# Side chain by side chain: a minibinder for a UPF0122 protein

The target was the UPF0122 protein KHZ85_07135 from Erysipelotrichales.

Target sequence: MIDETQRINLLLDLYEPLLTPKQQHVMDLHFKEDFSLSEISEQLGISRAAVNDHIKRSTAFLENYEKKLQLVVNLEKRKQIYDKIKAVSNQEVICLVEQLEQME

Starting minibinder: MSRRERAEEFLRLVKEFAEMLLEQGEARSRRLYEAGLMDREEREAYEERYYRIIAAVVRGLIEAAER

In silico complex, binder last:
Amino acid sequence: MIDETQRINLLLDLYEPLLTPKQQHVMDLHFKEDFSLSEISEQLGISRAAVNDHIKRSTAFLENYEKKLQLVVNLEKRKQIYDKIKAVSNQEVICLVEQLEQME
Amino acid sequence: MSRRERAEEFLRLVKEFAEMLLEQGEARSRRLYEAGLMDREEREAYEERYYRIIAAVVRGLIEAAER
């Protein structure tokens, strides 16, 4: 079970290049740097309501991409497969699976 | 379940996991490429490495089972 913040961080990791630089910056400040809406408002010189609206619209963009491309869902499927293989493997094979995980 | 039956079941699971990983890796690289998140050269390098490591995983699992 993954919480909303963890989900949005996954969406950002996978879809960030599809966002505008402005969307990337605001989303990074809030979700990666843990800035509050008030702190972002002060840094960018815009209202707190505008920051909140920008985050909501950017999150909706990310979810729309995920609806179409399912990169998060499929990553979760691959992680389950990696875990199943590692559970029945010796260290040599576990190291090989870890190389696959590093490519994610 | 006999020893032979356990070995046959294990090999079937190895084949199933390999097929799922190959399908998932192709889908990942294709979707990233189509979305503009990966270029053609990156896709080809990713697929070559991913499939090569899957083959090594399968080989390692089979060799361990034969021991």
């Amino acid at each position: 079970m993954i919480d909303e913040t963890q989900r949005i961080n996954l969406l950002l990791d996978l879809y960030e290049p599809l966002l505008t630089p402005k969307q990337q910056h605001v989303m990074d400040l809030h979700f990666k740097e843990d800035f509050s809406l008030s702190e972002i408002s002060e840094q960018l010189g815009i209202s707190r309501a505008a920051v909140n609206d920008h985050i909501k619209r950017s999150t909706a963009f990310l979810e729309n991409y995920e609806k179409k491309l399912q990169l998060v869902v499929n990553l979760e499927k691959r992680k389950q497969i990696y875990d199943k293989i590692k559970a029945v493997s010796n260290q040599e094979v576990i190291c090989l699976v870890e190389q696959l995980e590093q490519m994610e | 379940m006999s020893r032979r039956e356990r070995a046959e079941e294990f090999l079937r699971l190895v084949k199933e996991f390999a097929e799922m990983l190959l399908e998932q890796g192709e889908a990942r690289s294709r979707r990233l490429y189509e979305a503009g998140l990966m270029d053609r050269e990156e896709r080809e390098a990713y697929e070559e490495r991913y499939y090569r490591i899957i083959a090594a995983v399968v080989r390692g699992l089979i060799e361990a089972a034969e021991r």

All structures and binding effects described here were predicted by computer, and none was measured in a laboratory.

## The two binder helices

In the first step, R28Q and R49V together lowered predicted binding, so the starting design remained the parent sequence, the one on which the next substitutions were made. On helix 1, binder Arg28 had formed a salt bridge with target Glu104 while lying against the like-charged target Arg78. On helix 2, binder Arg49 had rested on target Met103. Glutamine cannot form a salt bridge and valine has little reach, but the variant could not be placed reliably, and either change may have been responsible.

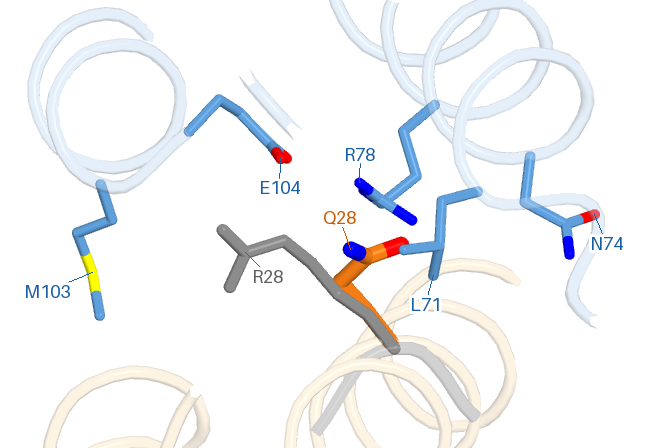
R28Q overlaid on the parent's pose near target Arg78 and Glu104, with the old side chain in gray, the new one in orange and target residues in blue. Here and below, any dashes link polar atoms that lie close in one sampled model; some don't hold up in repeat predictions, and the text doesn't count them.

The F17L, V57A and L61S variant was predicted to bind far less tightly than the parent sequence. Binder Phe17 had touched target Lys84 and Ile85, while binder Val57 and Leu61 had met target Leu96 and Val93, respectively. No dependable complex emerged, perhaps because shrinking all three removed too much nonpolar surface.

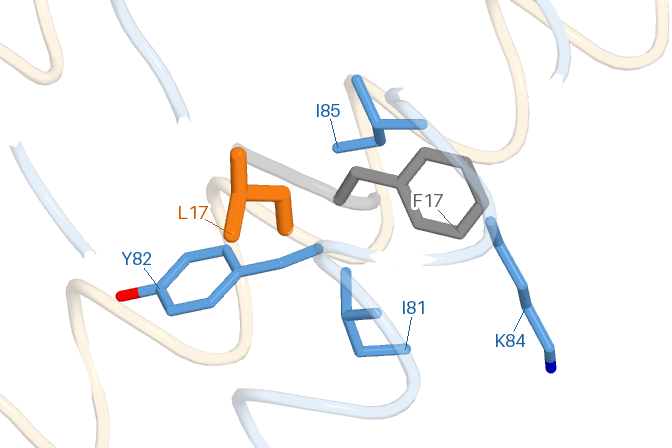
F17L beside target Ile81, Lys84 and Ile85.

The modeled complex suggested that L13E with R28Y tightened binding, and both entered the parent sequence. Binder position 13 made no consistent target contact before or after. Tyr28 gave up the salt bridge but spread across target Leu71, Asn74, Leu75 and Arg78, and neighboring helix 1 residues gained contacts too. A broad, neutral ring plausibly suited this partly nonpolar patch and relieved the repulsion with Arg78, although R28Y was never tried alone.

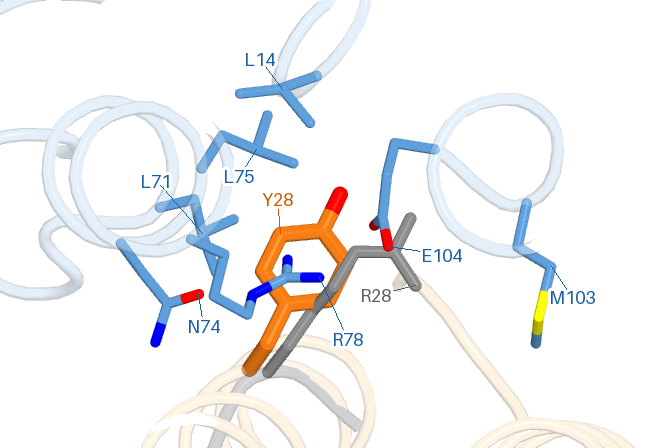
R28Y among target Leu71, Asn74, Leu75 and Arg78.

Y46R with Y50E was a strongly affinity-reducing change in the prediction. Both binder tyrosines had leaned on target Met103. Tyr46 had also hydrogen-bonded to target Glu104, while Tyr50 had bonded to target Tyr82 and covered Leu100. The variant's placement was uncertain, but charged side chains were probably poor replacements for rings that offered both nonpolar surface and a hydroxyl.

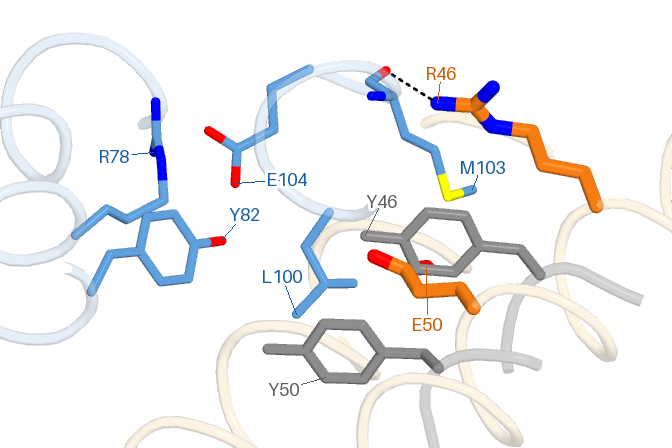
Y46R and Y50E near target Tyr82, Leu100, Met103 and Glu104.

## Helix 1 and the target surface from Leu69 to Ile85

With Q24A in place, the binder roughly matched the parent sequence in predicted binding, and the substitution was not kept. Alanine lost the side-chain hydrogen bond from binder Gln24 to target Asn74 but preserved the backbone bond and the contact with target Arg78. That arginine also gained a bond to binder Tyr46 and lost touch with binder Leu21. The glutamine's amide appeared dispensable.

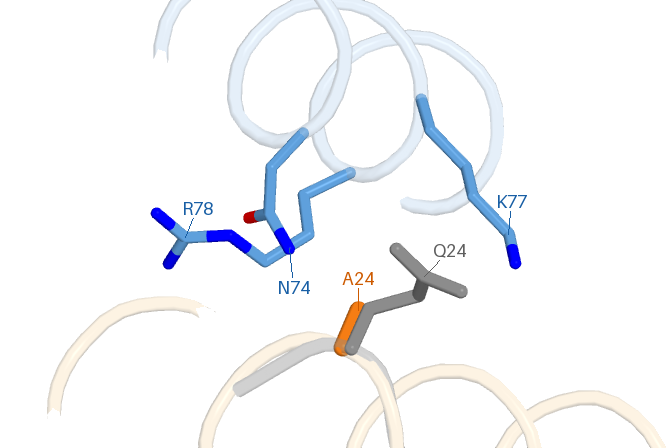
Q24A beside target Asn74, Lys77 and Arg78.

Carrying F17I and I54V, the binder was greatly impaired in predicted binding. Its Phe17 had spanned target Ile81, Lys84 and Ile85, and its Ile54 had met target Leu100. Both replacements stayed hydrophobic, yet no convincing bound arrangement was found. Altered shape or shorter reach may have mattered at either site.

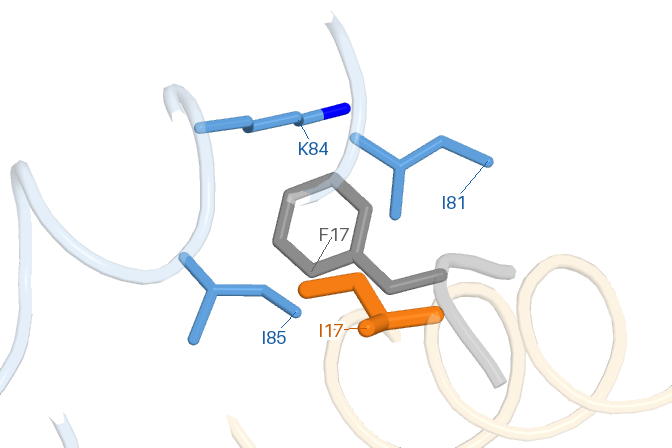
F17I facing target Ile81, Lys84 and Ile85.

In the next step, Y28V, A35W and R49D sharply lowered predicted binding. They removed the binder ring lying across target Leu71 and Leu75, put a bulky indole where alanine had only grazed target Leu18 and Leu69, and shortened the side chain reaching target Met103. Lost packing and crowding were both plausible, with no trustworthy structure to distinguish them.

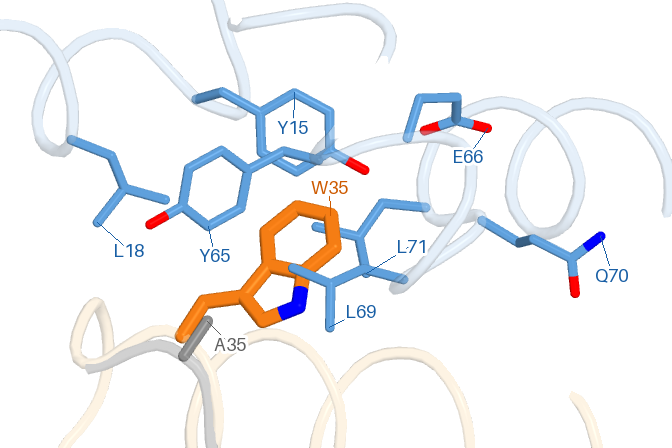
A35W overlaid on the parent's pose near target Leu18, Leu69 and Leu71.

The R31W, Y46K and I54M variant was computed to bind much less tightly than the parent sequence. Binder Arg31 had hydrogen-bonded to the backbone of target Leu69, an interaction that a rigid tryptophan might struggle to reproduce. The other substitutions changed the binder residues facing target Met103, Glu104 and Leu100. The complex was too uncertain to reveal which mattered most.

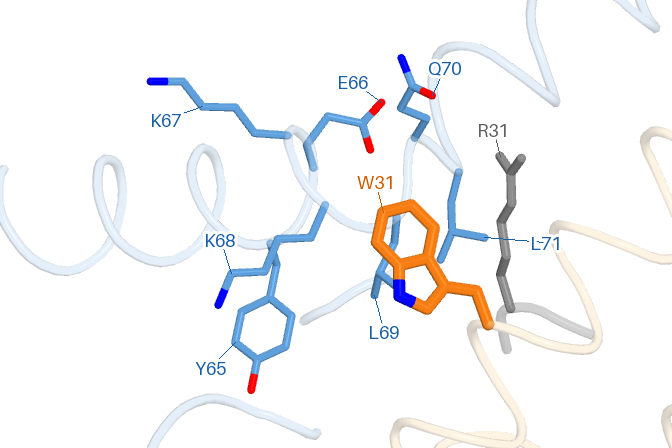
R31W overlaid on the parent's pose near target Lys68, Leu69 and Gln70.

Modeling suggested that Y28L alone greatly loosened binding. Binder Tyr28 had covered target Leu71, Asn74, Leu75 and Arg78, whereas the leucine variant found no well-defined position. Hydrophobicity alone was evidently insufficient here, and the length and flat face of tyrosine probably mattered.

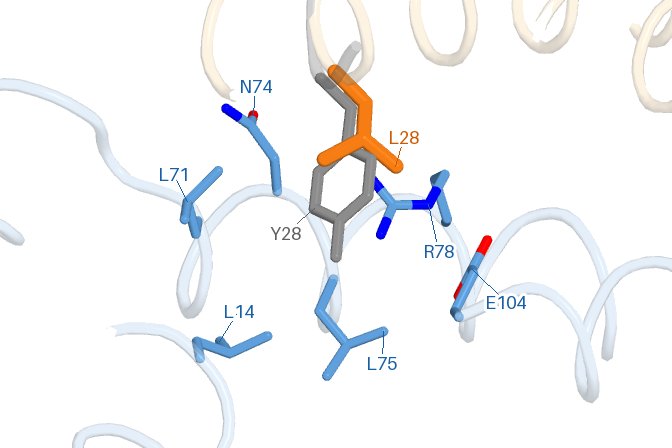
Y28L among target Leu71, Asn74, Leu75 and Arg78.

## Helix 2 and the interface loops

A64Q was a predicted affinity-enhancing change and joined the parent sequence. Near the end of helix 2, binder Ala64 had scarcely reached target Asn90. Glutamine settled against the target's Ser89 and Asn90 loop and hydrogen-bonded to the backbone of Val88 and Asn90. Loops and helix ends often leave backbone groups free for an amide to satisfy. That gain apparently outweighed losing binder Tyr50's bond to target Tyr82 and binder Ile53's contact with target Leu96.

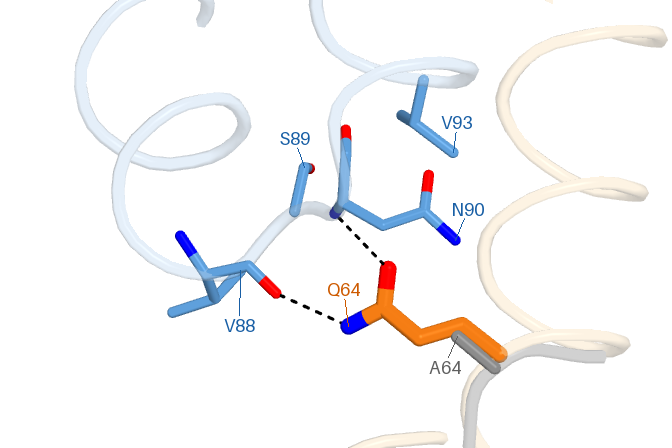
A64Q beside target Val88, Ser89 and Asn90.

With F17V, Y50V and I53W in place, the binder fell far below the parent sequence in predicted binding. Valines replaced the rings facing target Ile81 and Ile85 on one side and Leu100 and Met103 on the other, while tryptophan added bulk where isoleucine had met target Gln99 and Leu100. No reliable complex formed, possibly reflecting a mix of gaps and crowding.

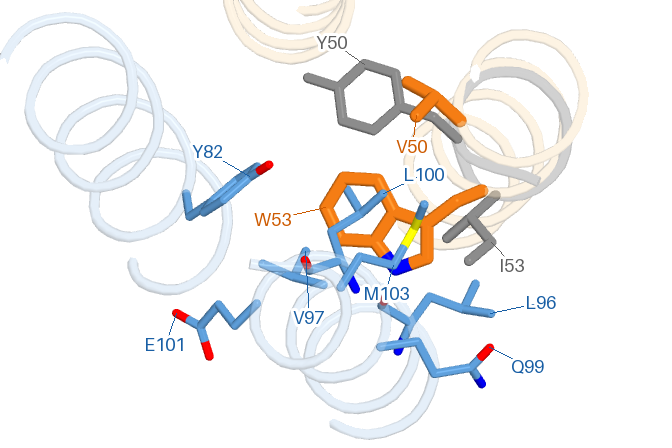
I53W and Y50V overlaid on the parent's pose near target Gln99, Leu100 and Met103.

Carrying L32Q and Q64L, the binder was severely impaired in computed binding. Its Leu32 had made a nonpolar contact with target Leu71, and its Gln64 had bonded to the target backbone, which a leucine side chain cannot do. Each site seemed to receive the chemistry suited to the other, although the variant's geometry remained unresolved.

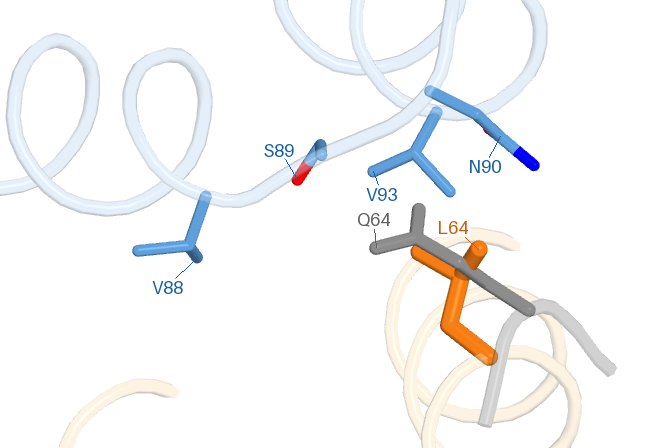
Q64L beside target Val88, Ser89 and Asn90.

On its own, L37Q lowered predicted binding steeply. Leu37, in the loop between the binder's helices, had nestled against target Pro17 and Leu18. With a polar amide there, the binder could no longer be placed with confidence, suggesting that this small hydrophobic contact served as an anchor.

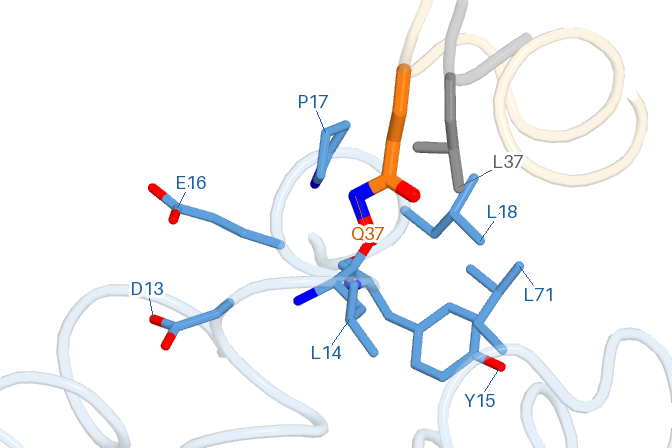
L37Q next to target Pro17 and Leu18.

## Around target Arg78, Ile81 and Tyr82

The Y46F variant was predicted to bind less tightly than the parent sequence. Binder Phe46 still touched target Met103 but lacked the hydroxyl that had bonded to target Arg78 and Glu104. Other contacts shifted both ways: helix 1 lost its backbone bond to target Asn74, for example, while binder Tyr50 regained its bond to target Tyr82. The missing hydroxyl bonds were the simplest explanation.

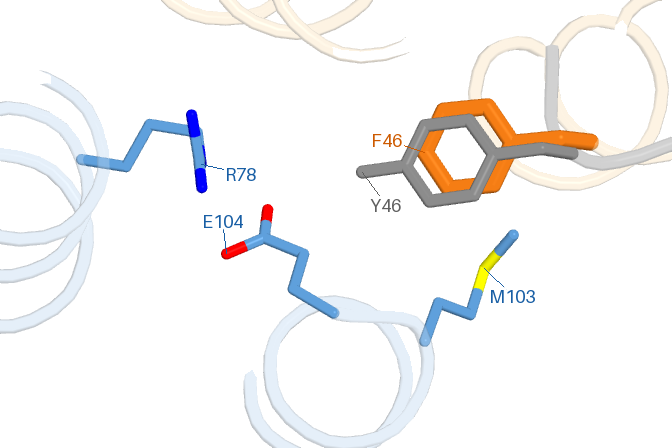
Y46F near target Arg78, Met103 and Glu104.

The modeled complex suggested that F17M, L21V and A56Y together loosened binding greatly. Binder Met17 kept target Lys84 and Ile85 but lost Ile81, and binder Val21 kept target Ile81 and Tyr82 but lost Arg78. Binder Tyr56 touched target Leu96, as alanine had. Binder Tyr28 also slipped away from target Asn74, so a poorer fit along helix 1 was a possible cause.

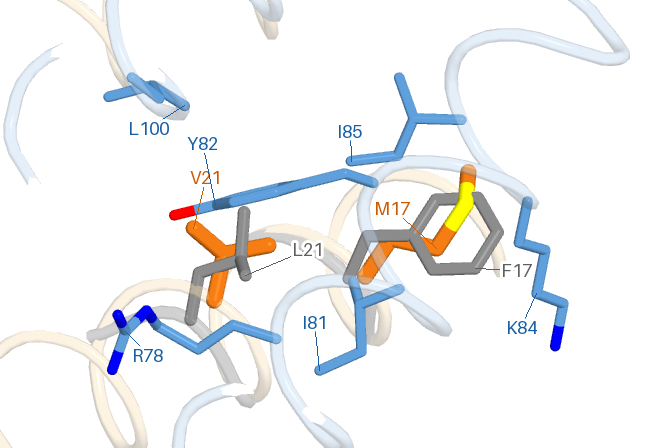
L21V and F17M facing target Arg78, Ile81, Tyr82 and Ile85.

Together, M20W, L32V and L37E made a strongly affinity-reducing change in the model. The original binder residues had touched target Ile81, Leu71 and the Pro17 and Leu18 pair, respectively. The variant gave no credible bound structure. A charge at position 37 may have hurt as glutamine did, but the bulkier Trp20 and shorter Val32 could also have contributed.

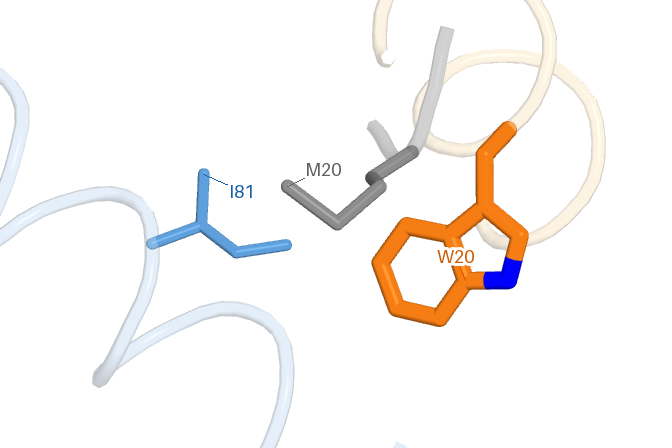
M20W overlaid on the parent's pose beside target Ile81.

With F17N, Q24G and A56R in place, the binder outperformed the parent sequence in predicted binding, and all three were kept. Binder Asn17 touched target Ile81 and Ile85 but no longer Lys84, Gly24 retained only the backbone bond to target Asn74, and Arg56 still met target Leu96. These local contacts did not explain the gain. Elsewhere, binder Tyr50 acquired hydrogen bonds to target Arg78 and Tyr82 and pressed against the latter, so the helices may have seated better. An aromatic ring at position 17 was evidently not essential in this combination.

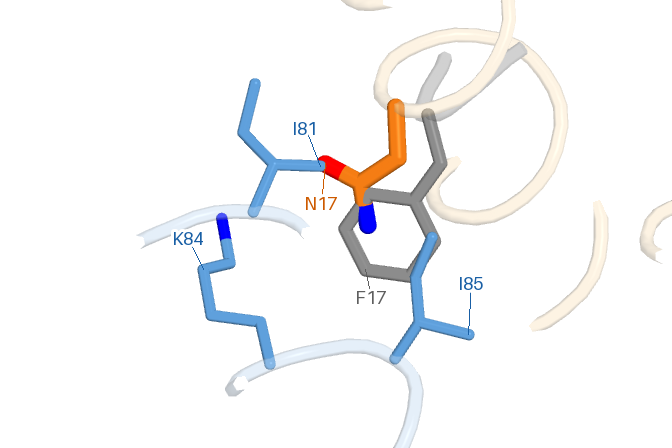
F17N facing target Ile81, Lys84 and Ile85.

Carrying L21M, the binder was heavily impaired in predicted binding. Methionine kept target Ile81 and Tyr82 but traded Arg78 for Ile85. Binder Tyr50 lost its bond to Arg78 and its packing against Tyr82, and binder Phe10 left target Val88. Leucine's particular shape may have held the surrounding contacts in register.

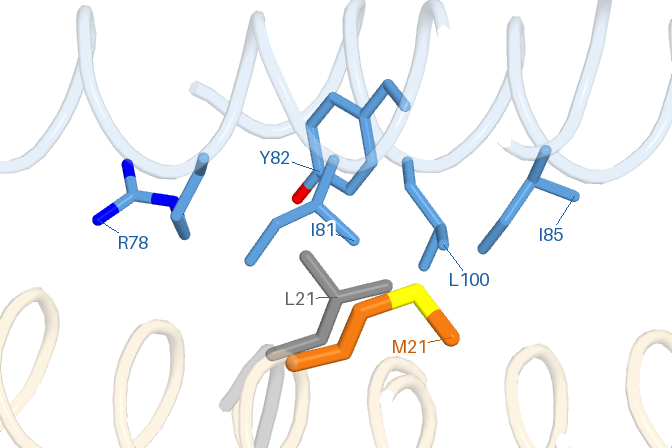
L21M among target Arg78, Ile81, Tyr82 and Ile85.

## The interface as a whole

The best design carried L13E, F17N, Q24G, R28Y, A56R and A64Q. It had a confidently modeled interface and was predicted to bind far better than the starting design.

Final sequence: MSRRERAEEFLREVKENAEMLLEGGEAYSRRLYEAGLMDREEREAYEERYYRIIARVVRGLIEQAER

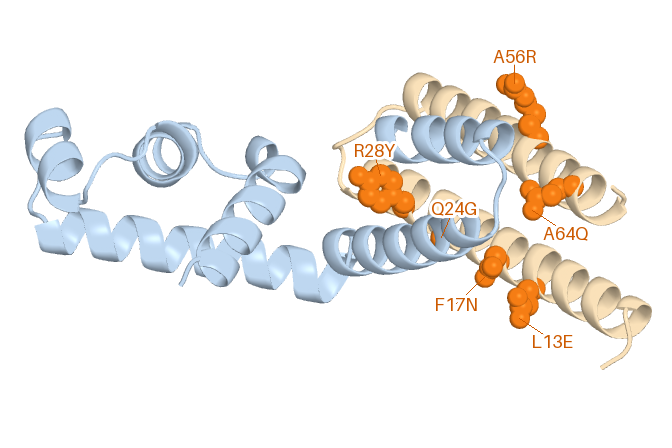
The final complex, with the target in pale blue, the binder in pale orange and side chains that differ from the start as orange spheres.

On binder helix 1, the predictions favored leucine at 21 against target Arg78, Ile81 and Tyr82, and tyrosine at 28 across target Leu71, Asn74, Leu75 and Arg78. In the binder's loop, they favored a nonpolar leucine at 37 against target Pro17 and Leu18. On helix 2, they favored tyrosine at 46, bonding to target Arg78 and Glu104, and glutamine at 64, reaching the target backbone at Val88 and Asn90.

Binder Tyr50 and the aliphatic residues at 32, 53, 54, 57 and 61 also looked worth preserving, though they were only changed in combinations. Position 24 tolerated small residues, apparently because its backbone bond sufficed. The clearest things to avoid, by these predictions, were a polar residue at 37, a smaller aliphatic residue at 28, and even seemingly mild swaps such as methionine at 21 or phenylalanine at 46.